# A minibinder against dTDP-4-dehydrorhamnose 3,5-epimerase

The starting design is a 66-residue minibinder that lays two helices and their connecting loop against strands and loops of a bacterial dTDP-4-dehydrorhamnose 3,5-epimerase.

Target: MKITETRIPKCYEIVPTILEDKRGRFVKTLHQDIYKSHQLIINFAEEYYSVSKKNVLRGLHFQVPPQDCTKIVYCLEGSVMDVVVDLRKGSPTYGEFELFNLSSENGKIIYIPSGLAHGFYVTSETAIMCYKVSTVYSPKEDTGILWNSVVIPWPNLHPILSERDQSFLPFSEFRSPLVY

Starting design: MSAAQQLALKQAEYPRFLRGHKRNMKKFAGDRLMRKILIAHDPRAIKNFFAEFRRLRILRAREEAQ

Predicted structure:
């Protein structure tokens, strides 16, 4: 398991060891000692997954204080273009984004600190995305910024979106309550 | 914000956007899917990016005439 800090401070890319044989593959996604040695949290309050079709875009989501959360995110089946946007006021990378190719084949995991917005676009026929989060879902604090307002190079300009994901403020109008 | 201020911000954004694109092209050098996506979004070729400069220049001229 190799853990590397991204250009966005405290956001990490985790490349697990993938063990393969004639039965398939085995992947550890969370290891207490390895996470702790990189000062990553290991206590998560909630875990869930989504199943999404080709051309679906979900995001850009985050929770605001006091229910802001750290997440780990990975793709169990298929592939996505995954994105984080730094919303932490005072961050050297405020308003910047990072891109990841997450797939079942590469097993890549993203560790997303509190204060980043998250979204993804499905590049395969189907994708299964798994999440562990440090605070539970809170409808009052759960929110987002508009998916096409950060100059992210999305593969499709007309993705399949929920009504909610189309309703968020653009980044230029967003006043962030998140601090670095 | 005035059109002149918006234009100045947009002009300052282009070098940053181009640097980000070049950085991502390096990051994904061995990733065929991600490179294909990024090439389609080369800021030097994106028509909509330059259309925004044109729109802001027109708006600035209208504001200065008032």
């Amino acid at each position: 398991m190799k853990i590397t800090e991204t250009r966005i401070p405290k956001c990490y890319e985790i490349v697990p060891t993938i063990l393969e044989d004639k039965r398939g593959r085995f992947v550890k996604t969370l290891h207490q000692d390895i996470y702790k040695s990189h000062q990553l949290i290991i206590n998560f309050a909630e875990e869930y997954y989504s199943v999404s079709k080709k051309n679906v875009l979900r995001g850009l989501h985050f929770q605001v204080p006091p229910q802001d959360c750290t997440k780990i995110v990975y793709c169990l089946e298929g592939s996505v273009m995954d994105v984080v946007v730094d919303l932490r006021k005072g961050s050297p990378t405020y308003g910047e984004f990072e891109l990841f190719n997450l797939s079942s084949e590469n097993g890549k995991i993203i560790y997303i600190p509190s204060g980043l917005a998250h979204g993804f676009y499905v590049t395969s026929e189907t994708a299964i995305m798994c999440y562990k989060v440090s605070t539970v879902y809170s409808p009052k604090e759960d929110t987002g910024i508009l998916w096409n307002s950060v100059v992210i190079p999305w593969p499709n300009l007309h993705p399949i979106l929920s009504e909610r994901d189309q309703s968020f403020l653009p980044f230029s109008e967003f006043r962030s309550p998140l601090v670095y | 914000m005035s059109a002149a201020q918006q234009l100045a911000l947009k002009q300052a954004e282009y070098p940053r956007f181009l640097r980000g694109h070049k950085r991502n092209m390096k990051k994904f050098a061995g990733d065929r899917l991600m490179r294909k996506i990024l090439i389609a979004h080369d800021p030097r070729a994106i028509k909509n990016f330059f259309a925004e400069f044109r729109r802001l220049r027109i708006l600035r001229a209208r504001e200065e005439a008032q």

The binder's Phe28, Met34, Ile37 and Leu38 cover a nonpolar surface that includes the target's Met81, Leu99, Pro153 and Pro155. Binder Lys27 forms a salt bridge with target Glu98, and binder Asp31 hydrogen-bonds to target Asn101. All structures and outcomes here come from computation, not measurement. Each design mutates the working design, meaning the best one so far.

## Around the connecting loop

Binder Arg32, in helix 2, has no steady target contact. Is predicted binding gained or reduced with arginine 32 to glutamate?

Result: Gained, and Glu32 joins the working design. It makes no steady contact either, so contacts do not explain the gain.

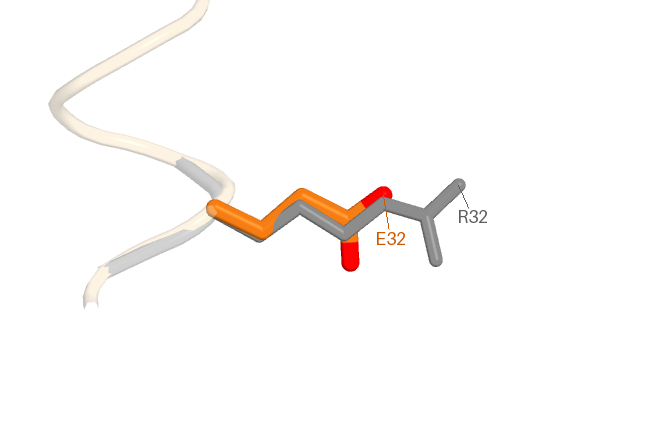
Arginine 32 (gray) to glutamate (orange), with no target residue (otherwise blue) near enough to draw. Here and below, any dashes link polar atoms that lie close in one sampled model; some don't hold up in repeat predictions, and the text doesn't count them.

Binder Asp31 hydrogen-bonds to target Asn101 from the loop. Is aspartate 31 to glutamate predicted to hold the target more firmly than the working design does?

Result: No, far less firmly. No reliable pose emerges. The charge is unchanged, so the extra length probably spoils a close polar fit.

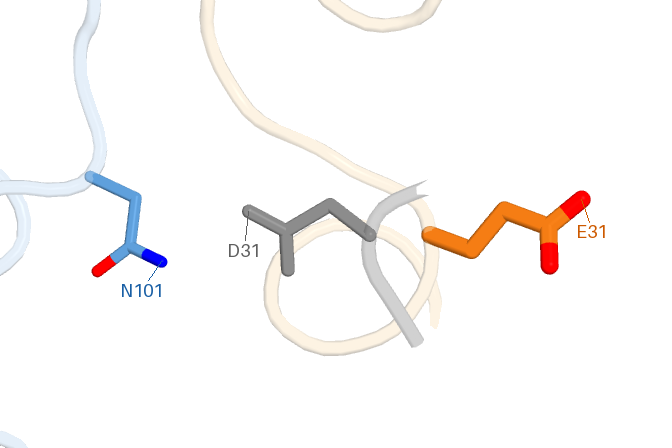
Aspartate 31 to glutamate, with target Asn101.

Binder Leu9 rests against target Val151, while the loop's Ala29 has no steady partner. With leucine 9 to alanine and alanine 29 to serine, is predicted binding better, worse or the same?

Result: Far worse. The binder cannot be placed with confidence, and this pair alone cannot show which mutation is responsible.

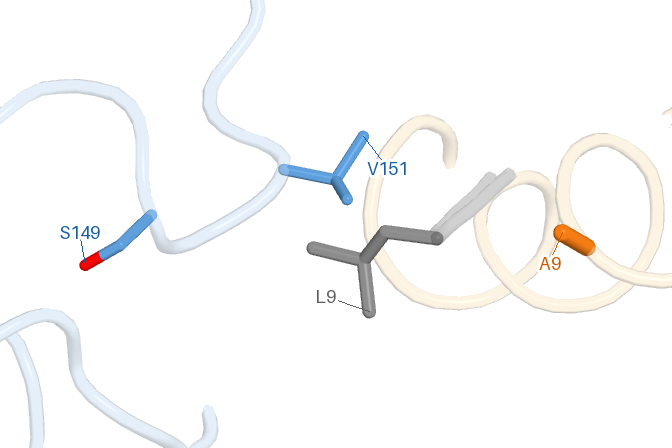
Leucine 9 to alanine, overlaid on the earlier pose, with target Ser149 and Val151.

Neither Ala29 nor Asn48 of the binder steadily touches the target. Do alanine 29 to serine and asparagine 48 to aspartate make a weaker predicted binder?

Result: Yes, far weaker, with no dependable pose. Ser29 is shared with the previous design and may disturb the loop, though it is not tested alone.

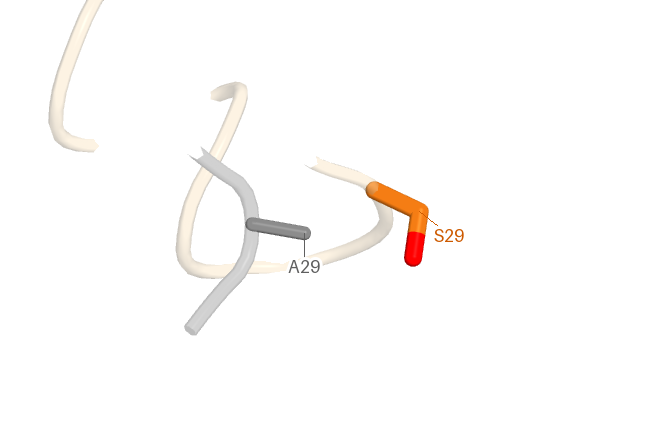
Alanine 29 to serine, overlaid on the earlier pose, with no target residue in range.

## Helix 1 and the amino terminus

Binder Phe17 touches target Val151, and binder Arg23 lies against the like-charged target Arg7. Is predicted binding gained or reduced with phenylalanine 17 to valine and arginine 23 to lysine?

Result: Greatly reduced, and the placement is uncertain. Valine may fall short of Val151, but lysine could also contribute.

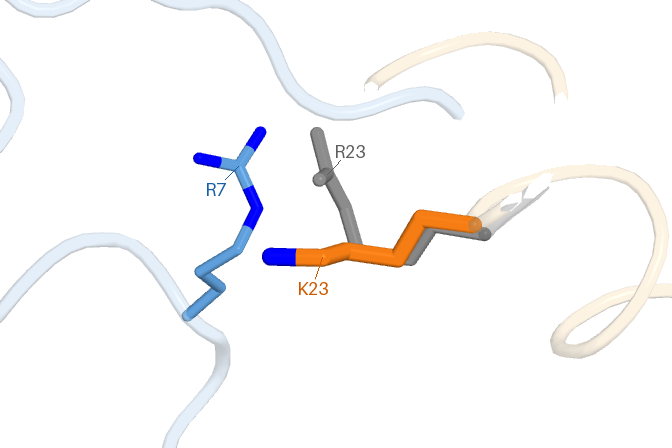
Arginine 23 to lysine, with target Arg7.

Binder Gln6 meets target Asn148, and binder Arg23 meets target Arg7. Should we expect glutamine 6 to serine and arginine 23 to phenylalanine to hold the target more firmly?

Result: No, far less firmly in the prediction, which yields no trustworthy pose. Removing an apparent charge repulsion does not help in this pairing.

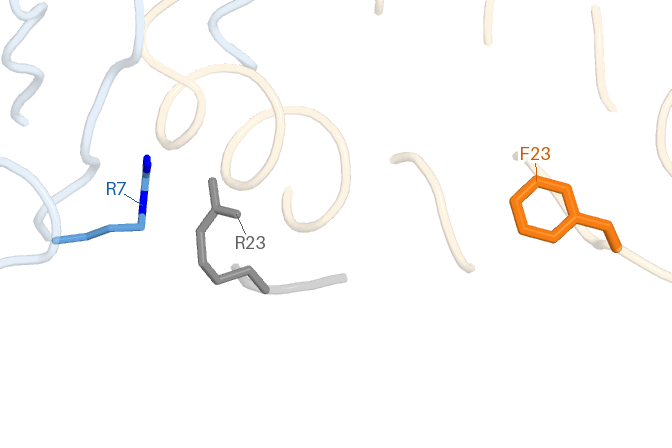
Arginine 23 to phenylalanine, overlaid on the earlier pose, with target Arg7.

Binder Met1 touches target Asn148 and Ser149, and its backbone hydrogen-bonds to Asn148. Is methionine 1 to serine better, worse or the same for predicted binding?

Result: Worse. Ser1 has no steady contact, and binder His41 loses its hydrogen bond to the backbone of target Trp154. Methionine's longer side chain may help anchor the terminus.

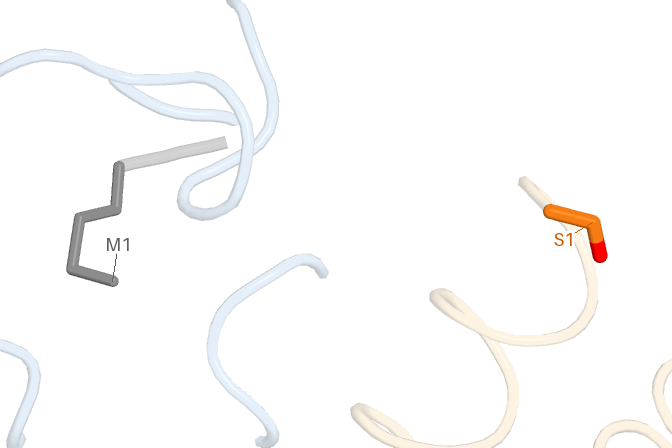
Methionine 1 to serine, with the old binder overlaid on the new pose and no target residue in range.

Binder Leu9 contacts target Val151, while binder Asn24 grazes target Phe97, Glu98 and Leu99. Do leucine 9 to alanine and asparagine 24 to aspartate weaken predicted binding?

Result: Yes, it is weaker. Ala9 loses the contact, the bond from binder His41 to target Trp154 disappears, and Asp24 sits near target Glu98. Repulsion between those acids is a plausible cause.

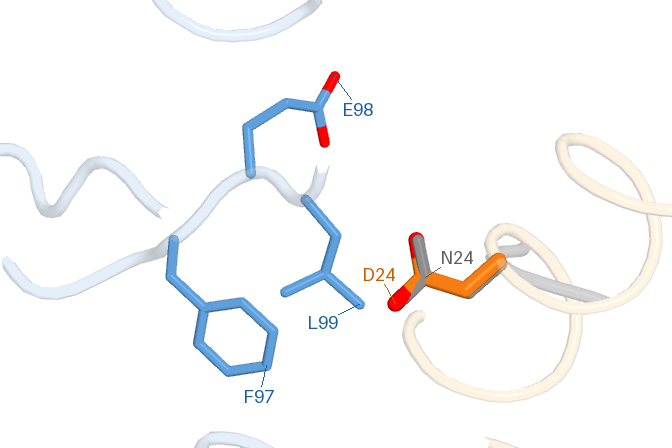
Asparagine 24 to aspartate, with target Phe97, Glu98 and Leu99.

## The central patch and its neighbors

Binder Ile37 nestles against target Met81 and Pro155. Is predicted binding gained or reduced with isoleucine 37 to tryptophan?

Result: Greatly reduced. No convincing pose remains, probably because the large rings do not fit the space isoleucine fills.

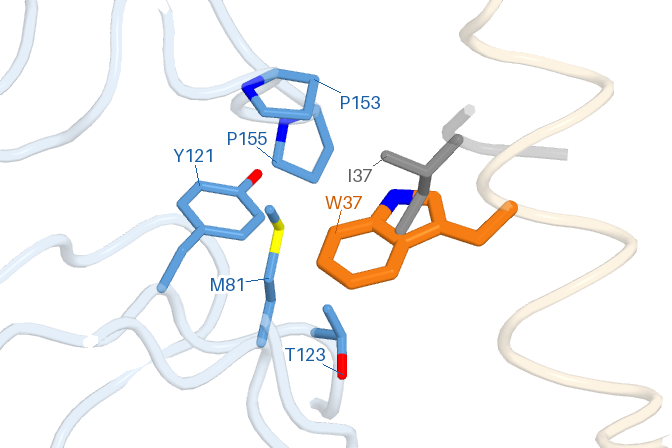
Isoleucine 37 to tryptophan, with target Met81, Tyr121, Thr123, Pro153 and Pro155.

Binder Gln6 touches target Asn148, and binder Asp31 bonds to target Asn101. Are glutamine 6 to serine and aspartate 31 to asparagine predicted to hold the target more firmly?

Result: No, less firmly. Ser6 loses its contact and the pose shifts, although Asn31 keeps the hydrogen bond. Together with the glutamate design, this suggests that position 31 prefers a short acid, but Ser6 may share the blame.

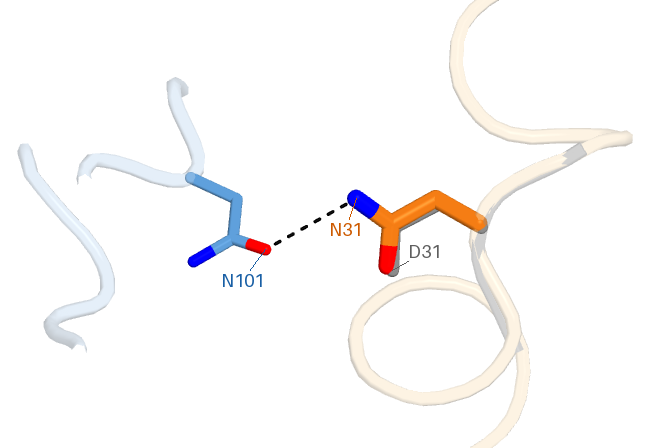
Aspartate 31 to asparagine, with target Asn101.

Binder Met1 meets target Asn148 and Ser149, and binder Met34 lies across target Met81, Leu99 and Asn101. With methionine 1 to phenylalanine and methionine 34 to isoleucine, is predicted binding better, worse or the same?

Result: Far worse, with no reliable placement. Branched isoleucine may fit less well than flexible methionine, though the two mutations cannot be separated.

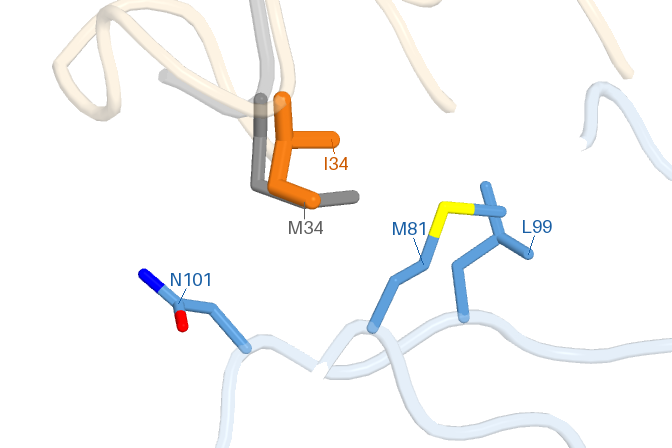
Methionine 34 to isoleucine, with target Met81, Leu99 and Asn101.

Binder His41 leans on target Pro153 and hydrogen-bonds to the backbone of target Trp154. Does histidine 41 to aspartate make a weaker predicted binder?

Result: Yes, far weaker, and the pose is unresolved. A short, charged group is probably a poor substitute for a ring against proline.

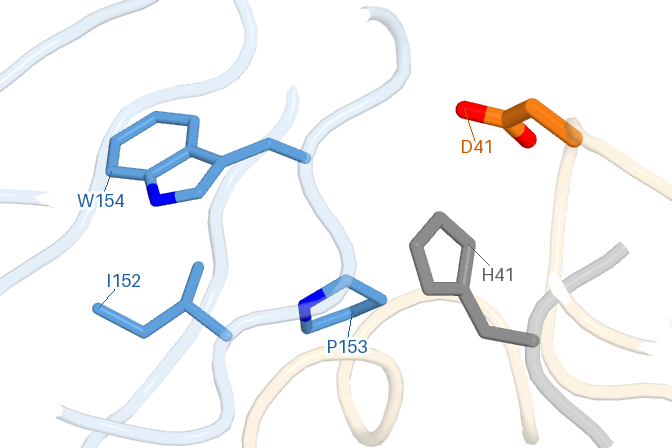
Histidine 41 to aspartate, overlaid on the earlier pose, with target Ile152, Pro153 and Trp154.

Binder Arg23 adjoins target Arg7, and binder Met34 covers target Met81, Leu99 and Asn101. Is predicted binding gained or reduced with arginine 23 to tyrosine and methionine 34 to aspartate?

Result: Greatly reduced, leaving no credible pose. Burying a charge against nonpolar side chains is likely costly, although Tyr23 may matter too.

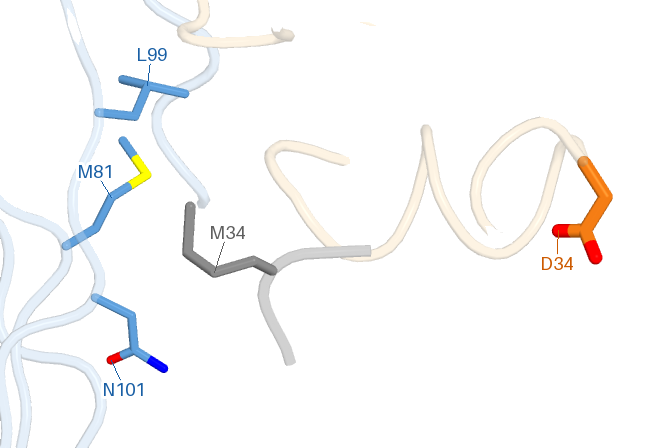
Methionine 34 to aspartate, overlaid on the earlier pose, with target Met81, Leu99 and Asn101.

## Along the target's proline-bearing loop

Binder Leu9 touches target Val151, while binder Asn48 has no steady partner. Are leucine 9 to alanine and asparagine 48 to aspartate predicted to hold the target more firmly?

Result: Yes, more firmly, and both join Glu32 in the working design. Neither new residue makes steady contact, and binder His41 loses its bond to target Trp154, so contacts do not explain the gain. The earlier losses involving these mutations now point more toward their companions, Ser29 and Asp24.

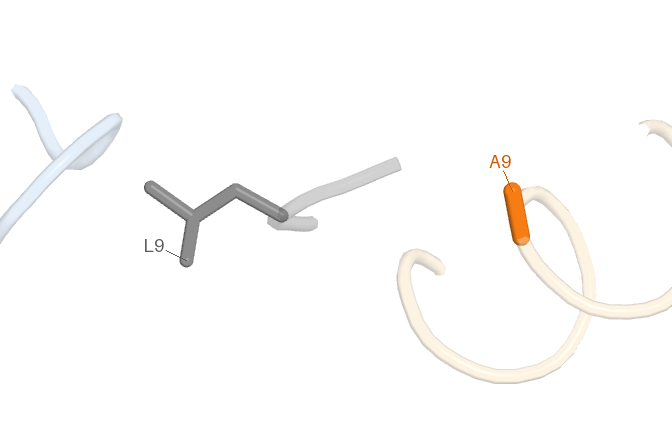
Leucine 9 to alanine, with the old binder overlaid on the new pose and no target residue in range.

Binder Ile37 still contacts target Met81 and Pro155. Is isoleucine 37 to valine better, worse or the same for predicted binding?

Result: Far worse. Val37 touches target Pro153 and Pro155 but misses Met81, and binder His41 regaining its backbone bond does not compensate. Since tryptophan also fares badly, this site appears to need a closely matched size.

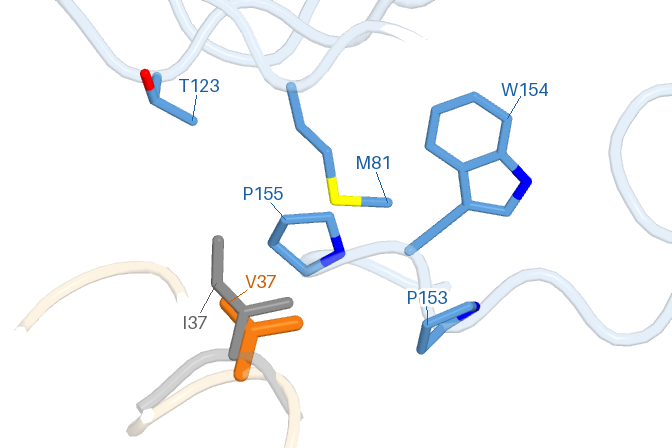
Isoleucine 37 to valine, with target Met81, Thr123, Pro153, Trp154 and Pro155.

Binder Asp42 only brushes target Pro153. Does aspartate 42 to lysine make a weaker predicted binder?

Result: Not weaker; it is predicted to be stronger, in fact, and Lys42 is kept. It has no steady contact itself, but binder Ile37 now also reaches target Pro153, and binder His41 reaches target Ile152. Helix 2 may settle more closely against the target's loop.

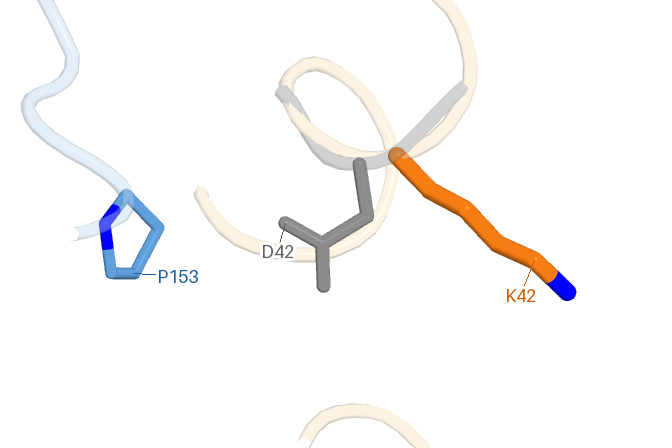
Aspartate 42 to lysine, with target Pro153.

## The whole interface

The best design carries leucine 9 to alanine, arginine 32 to glutamate, aspartate 42 to lysine and asparagine 48 to aspartate. Its predicted binding is far better than the starting design's, and its interface is modelled with confidence.

Final design: MSAAQQLAAKQAEYPRFLRGHKRNMKKFAGDELMRKILIAHKPRAIKDFFAEFRRLRILRAREEAQ

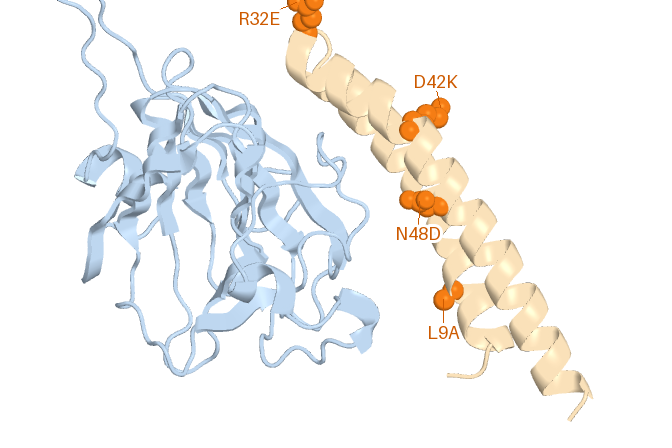
The final complex, with the target pale blue, the binder pale orange and the mutated side chains as orange spheres.

The predictions favor a closely fitted nonpolar center: binder Phe28 on target Leu99, flexible Met34 across target Met81 and Leu99, and medium-sized Ile37 reaching target Met81, Pro153 and Pro155. Binder Leu38 and the His41 ring also cover target Pro153, while binder Phe17 and Phe49 meet target Val151.

Around that center, they favor a positive Lys27 for target Glu98 and a short, acidic Asp31 for target Asn101. The best design also keeps Arg23 beside target Arg7 and hydrogen-bonds Arg44 to the backbone of target Trp154.

They disfavor tryptophan or valine at binder position 37, glutamate at 31, aspartate at 41 and serine at 1. Paired mutations also caution, less certainly, against serine at 29, aspartate at 24 and replacing Phe17, Arg23 or Met34. The predicted gains come from preserving the center and introducing residues that make no steady target contact themselves.